A methionine lay in the middle of the site, its flexible, nonpolar side chain projecting from a helix between two lysines. Further methionines on a neighboring helix extended this greasy surface, and charged residues lined its edges. The target was a DUF4142 domain-containing protein from Atlantibacter, and its partner a helical minibinder of 63 residues.

Target sequence: MQKRKTLKSLLAISAIAAMFSTVSVQAQTQTNAAQNSTAGQTASNARLSAGDEKALKDMAQANINEVAAARIALQKAQSSEVKTFAQKMIEDHGGALSKVQAVAQQKGVSLPTEPDAMHKDMAAKLEQQTGDAFDKMYMENAGTKDHEMVLSKLKSDAQNIKDPDVKALADAHIPVVEQHLKSAQQMSTQSGK

Starting binder: MLEKLKNMSFSDLYFYMYDHKEEYASLEVNEELKEELGDLSEDQKEYLREYAEVFKNMVKEAQ

Predicted complex (target, then binder):
């Protein structure tokens, strides 16, 4: 029974991801904007380095992950401060994701459209929590630990960026992620007092 | 150590490794996951291998 319960949780995350993928399918109108971009510059925009593509995909994945967790927190968090933090995550990471998607479309890079496997499992764990336990898990995992990981990965990826549009995205992401991390850390210390 | 890892879900394992990144900065944890948790998909295994490198970098930056 215990082995099957872990698999059940993964399947539940997969179902949520399928609905998220359906929303991404409705964004097919974005392909029409790519034709307008190709009219101006076709040759130089078609050749991103592997480092440029990795940075785009990693930024998209990080923003998708944070929005998914924050949407759960808006519904389930007990603390108004946690709900306010979650709302800011949706706004900032959602806005950042739109900018990454626009650049990737112009450059012909395919992006992830759903949370990654670790964050699908985390979402299932969050759905099982309530009250203070939910707030603690969300703020520790999605608020602090994930932002530290994203910041480290983003700085490493940025060292390998050659495309100026991709570089501008990374440069804009770093201070925002730093600010989110500091906010989450500050909320954790206030809770301990 | 292997007994704790066997009973963890994917996200629990990820955050456990984060909490203990000084101990798990090696590649051995990824190989142990491959042997012990045949239930993990290849995408999940690749994910943990990539983040083992991130954990190593975070440990260096904390010096």
């Amino acid at each position: 029974m215990q082995k099957r319960k872990t698999l059940k949780s993964l399947l539940a995350i997969s179902a949520i991801a399928a609905m998220f993928s359906t929303v991404s399918v409705q964004a097919q109108t974005q392909t029409n904007a790519a034709q307008n971009s190709t009219a101006g510059q076709t040759a130089s925009n078609a050749r991103l380095s592997a480092g440029d593509e990795k940075a785009l995909k990693d930024m998209a994945q990080a923003n998708i992950n944070e929005v998914a967790a924050a949407r759960i927190a808006l519904q389930k968090a007990q603390s108004s401060e946690v709900k306010t933090f979650a709302q800011k995550m949706i706004e900032d990471h959602g806005g950042a994701l739109s900018k990454v998607q626009a650049v990737a479309q112009q450059k012909g890079v395919s992006l992830p459209t759903e949370p990654d496997a670790m964050h699908k499992d985390m979402a299932a764990k969050l759905e099982q929590q309530t009250g203070d336990a939910f707030d603690k898990m969300y703020m520790e995992n999605a608020g602090t630990k994930d932002h530290e990981m994203v910041l480290s990965k983003l700085k490493s990826d940025a060292q390998n960026i050659k495309d100026p549009d991709v570089k501008a995205l990374a440069d804009a992401h770093i201070p925002v992620v730093e600010q989110h991390l500091k906010s989450a850390q500050q909320m954790s210390t206030q809770s301990g007092k | 150590m292997l007994e704790k890892l066997k009973n963890m879900s994917f996200s629990d394992l990820y955050f456990y490794m984060y909490d203990h990144k000084e101990e798990y900065a090696s590649l051995e944890v990824n190989e142990e996951l491959k042997e012990e948790l045949g239930d993990l998909s290849e995408d999940q295994k690749e994910y943990l291998r990539e983040y083992a490198e991130v954990f190593k970098n975070m440990v260096k930056e904390a010096q």

All structures and binding effects here were computed rather than measured, and they may be mistaken.

That central methionine was the target's M149, and the starting binder approached it with helices 2 and 5. From helix 2, Y14 and Y18 touched M149, while F10, S11 and F15 lay around the target's M118 and M122. From helix 5, Y51, V54, F55 and M58 gathered on M149. Each variant was made from, and compared with, the best design up to that point, the parent sequence.

Variant M58->K had lower predicted affinity for the target than the parent sequence. The binder's M58, near the end of helix 5, had rested against the target's E148, M149 and S152. The lysine variant could not be placed reliably, so its contacts were unknown. A charge beside M149 may have cost more than any attraction to E148 returned. Methionine stayed.

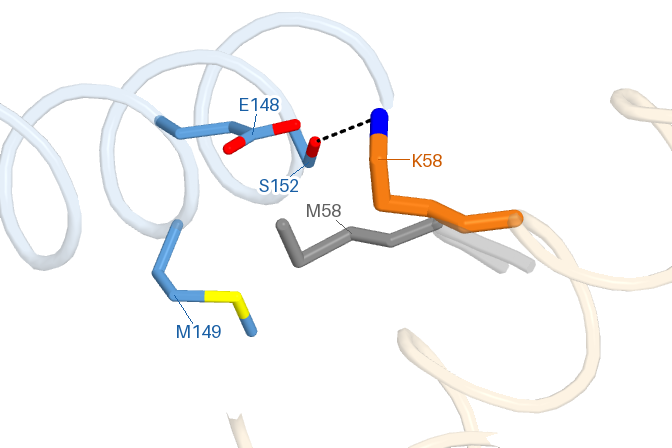
M58->K beside the target's E148, M149 and S152, with the old side chain in gray, the new one in orange and target residues in blue. Throughout, dashed lines are the polar contacts of just the one model drawn; a bond that most other predictions lack is treated as absent in the text.

Modeling suggested that, upon Y47->E/E61->N, the binder gained affinity. In helix 5, Y47 had hydrogen-bonded to the target's D116 and leaned on D116 and M118. Glutamate instead lay against D116 and A117 and hydrogen-bonded to the backbone of A117 and M118, while the binder's Y51 gained contact with M118. The target helix begins here, and the free amide groups of a helix's first turn suit a carboxylate, perhaps enough to outweigh repulsion from D116. At binder position 61, glutamate had only grazed the target's S152, and asparagine made no lasting contact. The contacts pointed toward position 47, but neither replacement was tested alone. Both were carried forward.

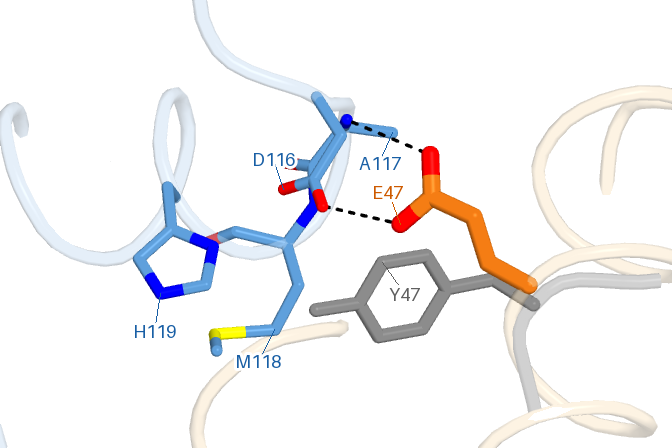
Y47->E with the target's D116, A117, M118 and H119.

With S11->R/F15->P, the complex was predicted to form far less readily. The binder's S11 had hydrogen-bonded to the target's D121 at the start of helix 2, and F15 had covered the target's M118, M122, N141 and K145. No dependable arrangement emerged for the variant. Proline within a helix breaks backbone hydrogen bonding, and arginine needs much more room than serine, so either could have done the damage. Neither was kept.

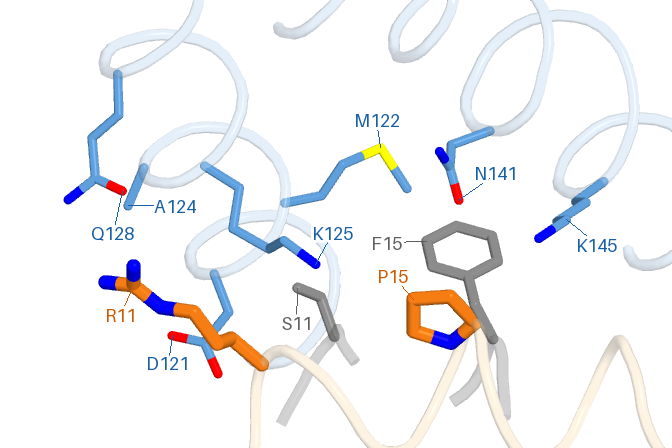
S11->R/F15->P with target residues including D121, M122, K125, N141 and K145.

Variant F55->Y came out lower in computed affinity than the parent sequence. Either ring, projecting from helix 5, contacted the target's M149, so the contacts did not explain the loss. Possibly the added hydroxyl was shielded from water without finding a partner. Phenylalanine was retained.

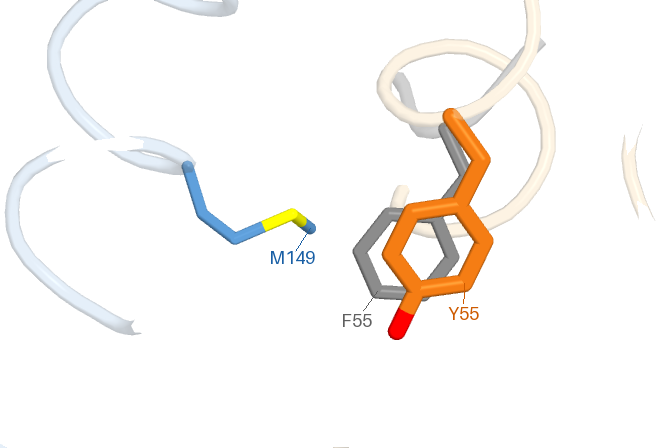
F55->Y next to the target's M149.

Upon D12->W, the modeled binder lost a great deal of affinity. D12, in helix 2, had formed a salt bridge with the target's K125 at the edge of the site. The tryptophan variant had no trustworthy docked structure, but exchanging a charge partner for a bulky neutral ring was a plausible cause. The parent sequence stood.

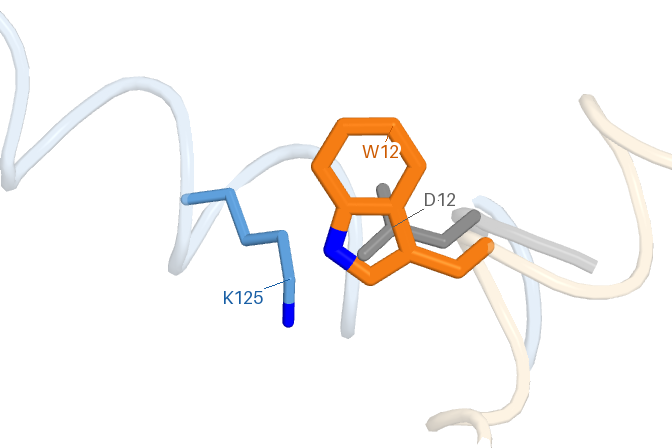
D12->W next to the target's K125.

With D43->E, the complex was expected to form more readily. Aspartate at this position in helix 5 had made no persistent contact, whereas glutamate touched the target's A117 and hydrogen-bonded to its backbone. The charge was unchanged, so the benefit probably came from reach: an extra methylene brought the carboxylate to the same helix end that the binder's E47 already engaged. E43 joined the parent sequence.

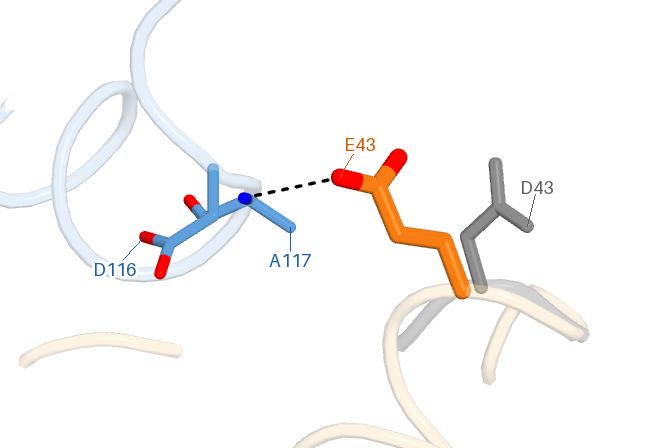
D43->E with the target's D116 and A117.

Variant F15->Y was similar to the parent sequence in predicted affinity. Tyrosine preserved the ring's contacts with the target's M118, M122, N141 and K145 and added a hydrogen bond to D146. Meanwhile the binder's Y14, which was bonded to D146 in the parent sequence, lost that bond. One hydroxyl had apparently taken over from another with no net benefit, and F15 remained.

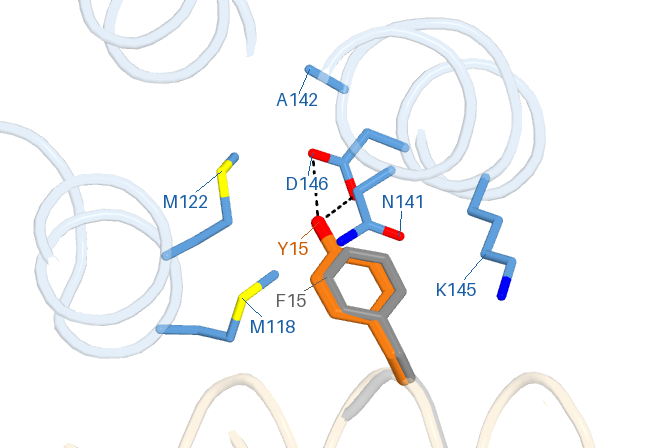
F15->Y among target residues including M118, M122, N141, K145 and D146.

Modeling indicated that, upon Y14->V, the binder gained affinity. This helix 2 tyrosine had touched the target's M118 and M149 as well as bonding to D146. Valine kept only the M118 contact, but the binder shifted and its F15 now reached M149. The smaller side chain may have let the helix settle more favorably over the methionines, and the lost hydrogen bond may have been worth little, since such bonds compete with water. V14 was carried forward.

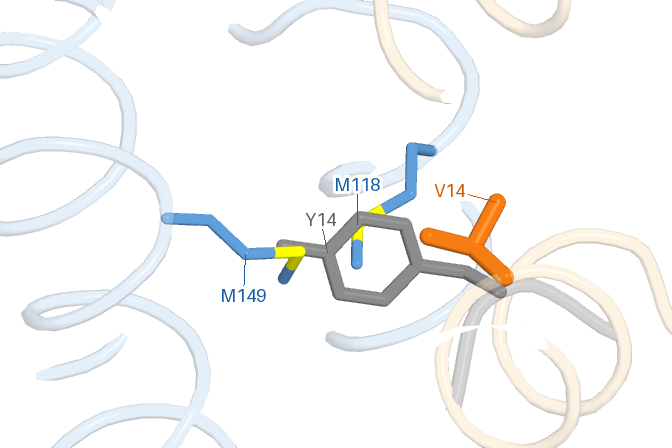
Y14->V with the target's M118 and M149, the old binder superimposed on the new pose.

With D39->G, the complex was predicted to form about as readily as before. This binder loop position had no stable contact with the target as either residue. The binder's placement changed without evident benefit, and aspartate stayed.

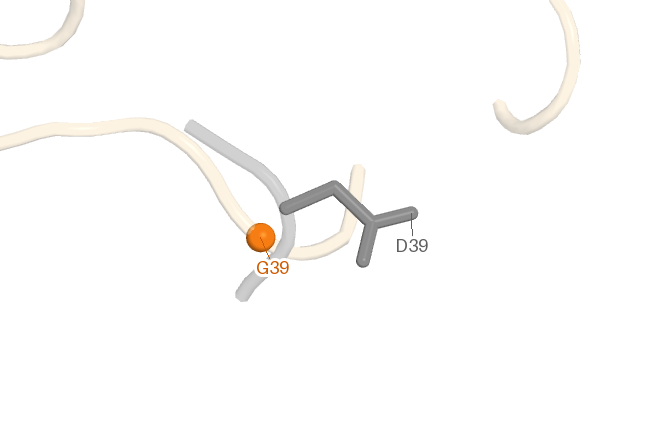
D39->G, with no target residue near enough to be drawn.

Variant D19->W had far lower predicted affinity than the parent sequence. D19, in helix 2, had paired with the target's K145. Tryptophan found no lasting contact in its place, and the binder moved on the target. The salt bridge had probably helped hold the helix in register, and the replacement was dropped.

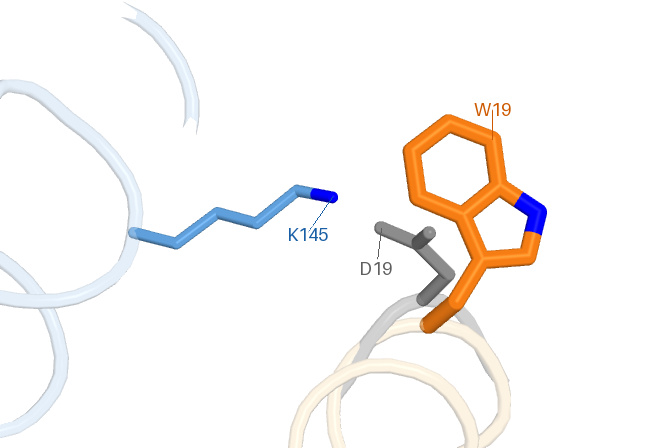
D19->W next to the target's K145.

Upon K34->I/N61->E, the binder gained affinity in the model. Position 34 lay in helix 4, and position 61, in helix 5, returned to its starting residue. Neither engaged the target steadily before or after, so although the binder shifted, direct contacts offered no explanation. An effect on the fold was possible, as was a benefit from more negative charge near the target's lysines. Both replacements were kept, their separate contributions unknown.

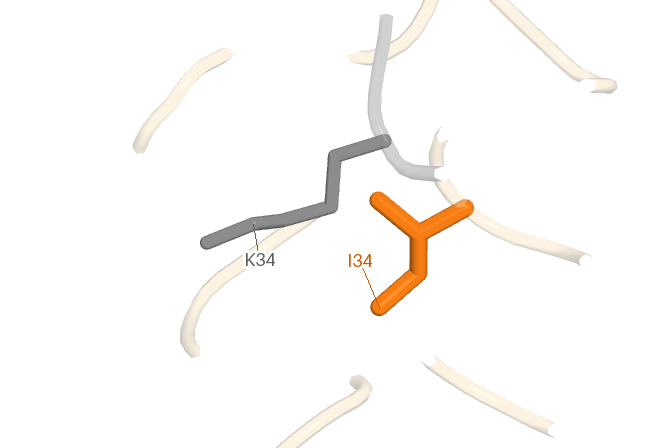
K34->I, with no target residue within drawing distance.

With S11->I, the complex was computed to form less readily. The binder's serine had hydrogen-bonded to the target's D121 through both backbone and side chain. Isoleucine kept the backbone bond and added contact with the target's M118 and K125, but had no hydroxyl to offer. Elsewhere, the binder's V54 gained a backbone hydrogen bond to the target's S152, and its Y51 lost touch with M118. The extra packing apparently did not make up for a small polar partner for D121. Serine remained.

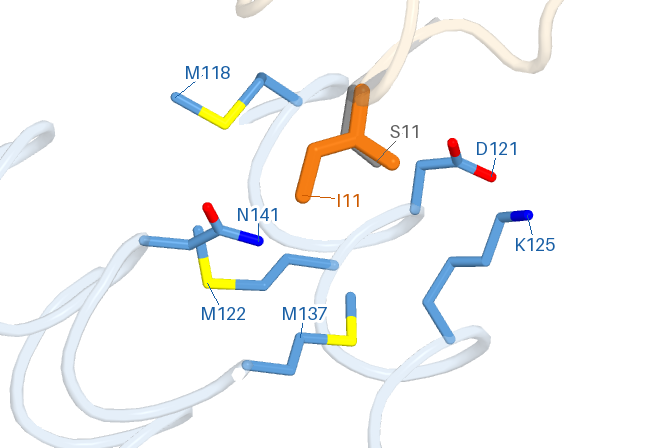
S11->I among target residues including M118, D121, M122 and K125.

Variant V54->F fell below the parent sequence in predicted affinity. Valine, in helix 5, had sat against the target's M149 and K153, whereas phenylalanine lay on S152 and K153. The binder's M58 also left M149, its E50 lost a salt bridge to the target's K54, and its E43 lost the bond to the A117 backbone. Although the binder's S11 gained contact with M118, losses spread along helix 5 suggested that the ring was too large to let that helix seat properly. Valine was retained.

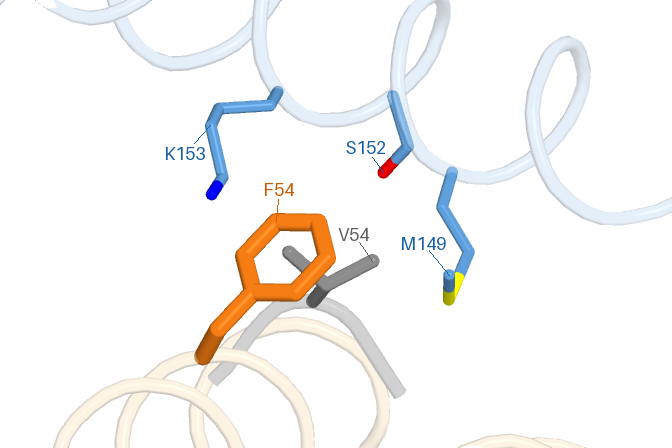
V54->F with the target's M149, S152 and K153.

Modeling suggested that, upon F15->D/M58->K, the binder lost much of its affinity. Aspartate formed a salt bridge with the target's K145 but gave up the ring's contacts with M118, M122, N141 and M149. Lysine touched only the target's S152, leaving E148 and M149. Among other changes, the binder's F10 lost its backbone bond to D121 and its Y51 came away from M118. The new ion pair seemed a poor exchange for so much nonpolar packing, though the loss could not be divided between the replacements. Both were discarded.

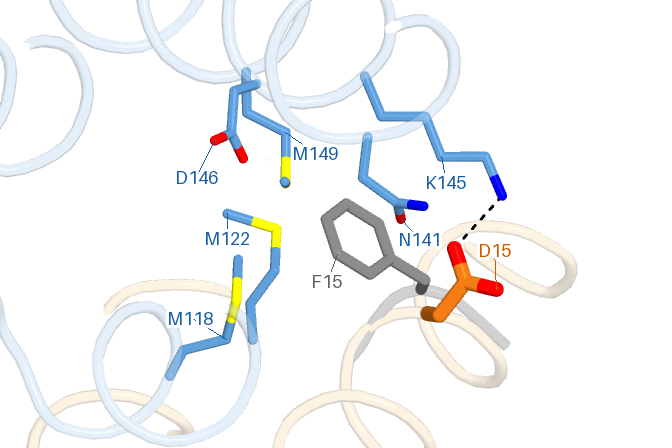
F15->D with the target's M118, M122, N141, K145, D146 and M149.

With N30->V, the complex was predicted to form more readily. Neither residue at this helix 4 position made sustained contact with the target, so the interface did not account for the gain. Valine may have improved the binder's own packing. It entered the parent sequence.

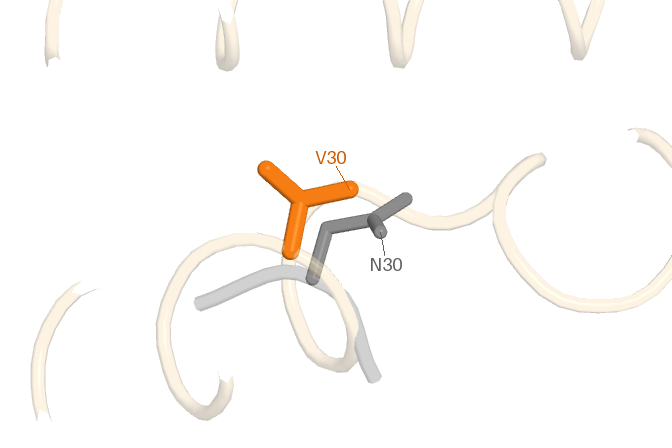
N30->V, with no target residue close enough to appear.

Variant F15->M/E42->D had about the same computed affinity as the parent sequence. Methionine kept contact with the target's N141, K145 and M149 but not with M118 or M122, while the binder's S11 picked up M118. Position 42, in helix 5, had no regular contact either way. A flexible nonpolar side chain seemed able to stand in for the ring, at least alongside D42. Neither replacement was carried forward.

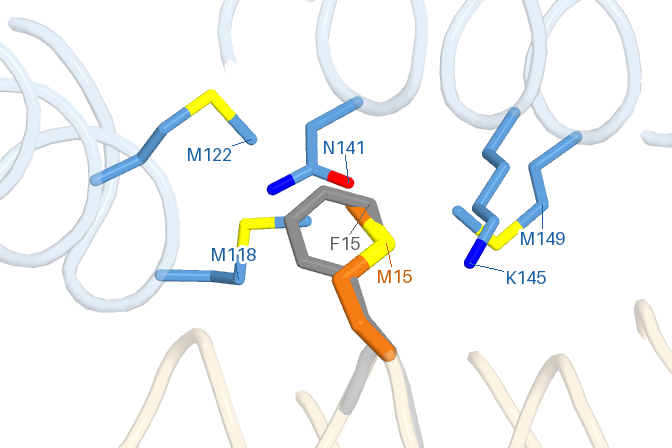
F15->M with the target's M118, M122, N141, K145 and M149, the old binder superimposed on the new pose.

The best design overall therefore carried Y14->V/N30->V/K34->I/D43->E/Y47->E. Its predicted binding was far better than that of the starting binder, and its interface was modeled with confidence.

Final binder: MLEKLKNMSFSDLVFYMYDHKEEYASLEVVEELIEELGDLSEEQKEELREYAEVFKNMVKEAQ

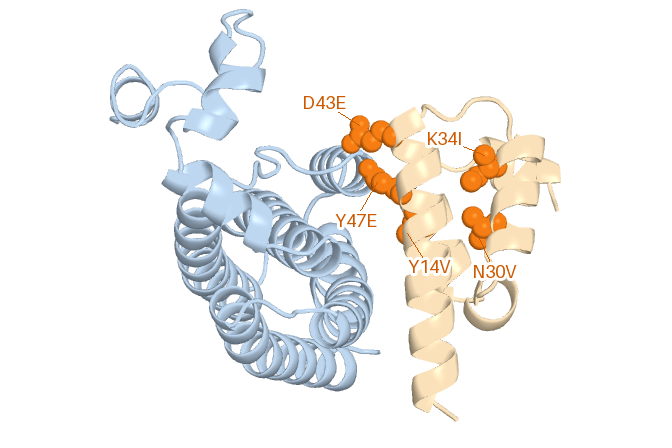
The whole final complex, with the target in pale blue, the binder in pale orange and side chains that differ from the start as orange spheres.

Taken together, the predictions favored a binder that covered the target's M118, M122 and M149 with nonpolar side chains of fitting size. On the binder, that meant phenylalanine at 15, with tyrosine and apparently methionine tolerated, phenylalanine at 55 and methionine at 58, alongside the rings of F10, Y18 and Y51, which were never varied. At 14 and 54, valine was preferred to the aromatic alternative.

Around that patch, the predictions favored serine at 11 for the target's D121, aspartates at 12 and 19 for K125 and K145, and glutamates at 43 and 47 for the backbone around A117, though E47 was tested only in a pair. The binder's E50 also paired with the target's K54 and K153. Positions away from the interface could matter too, as V30 suggested. The modeled outcomes argued against putting charge on the methionine patch, adding a hydroxyl at 55 or bulk at 54, and trading the polar partners at the rim for larger hydrophobic residues, and probably against proline within helix 2.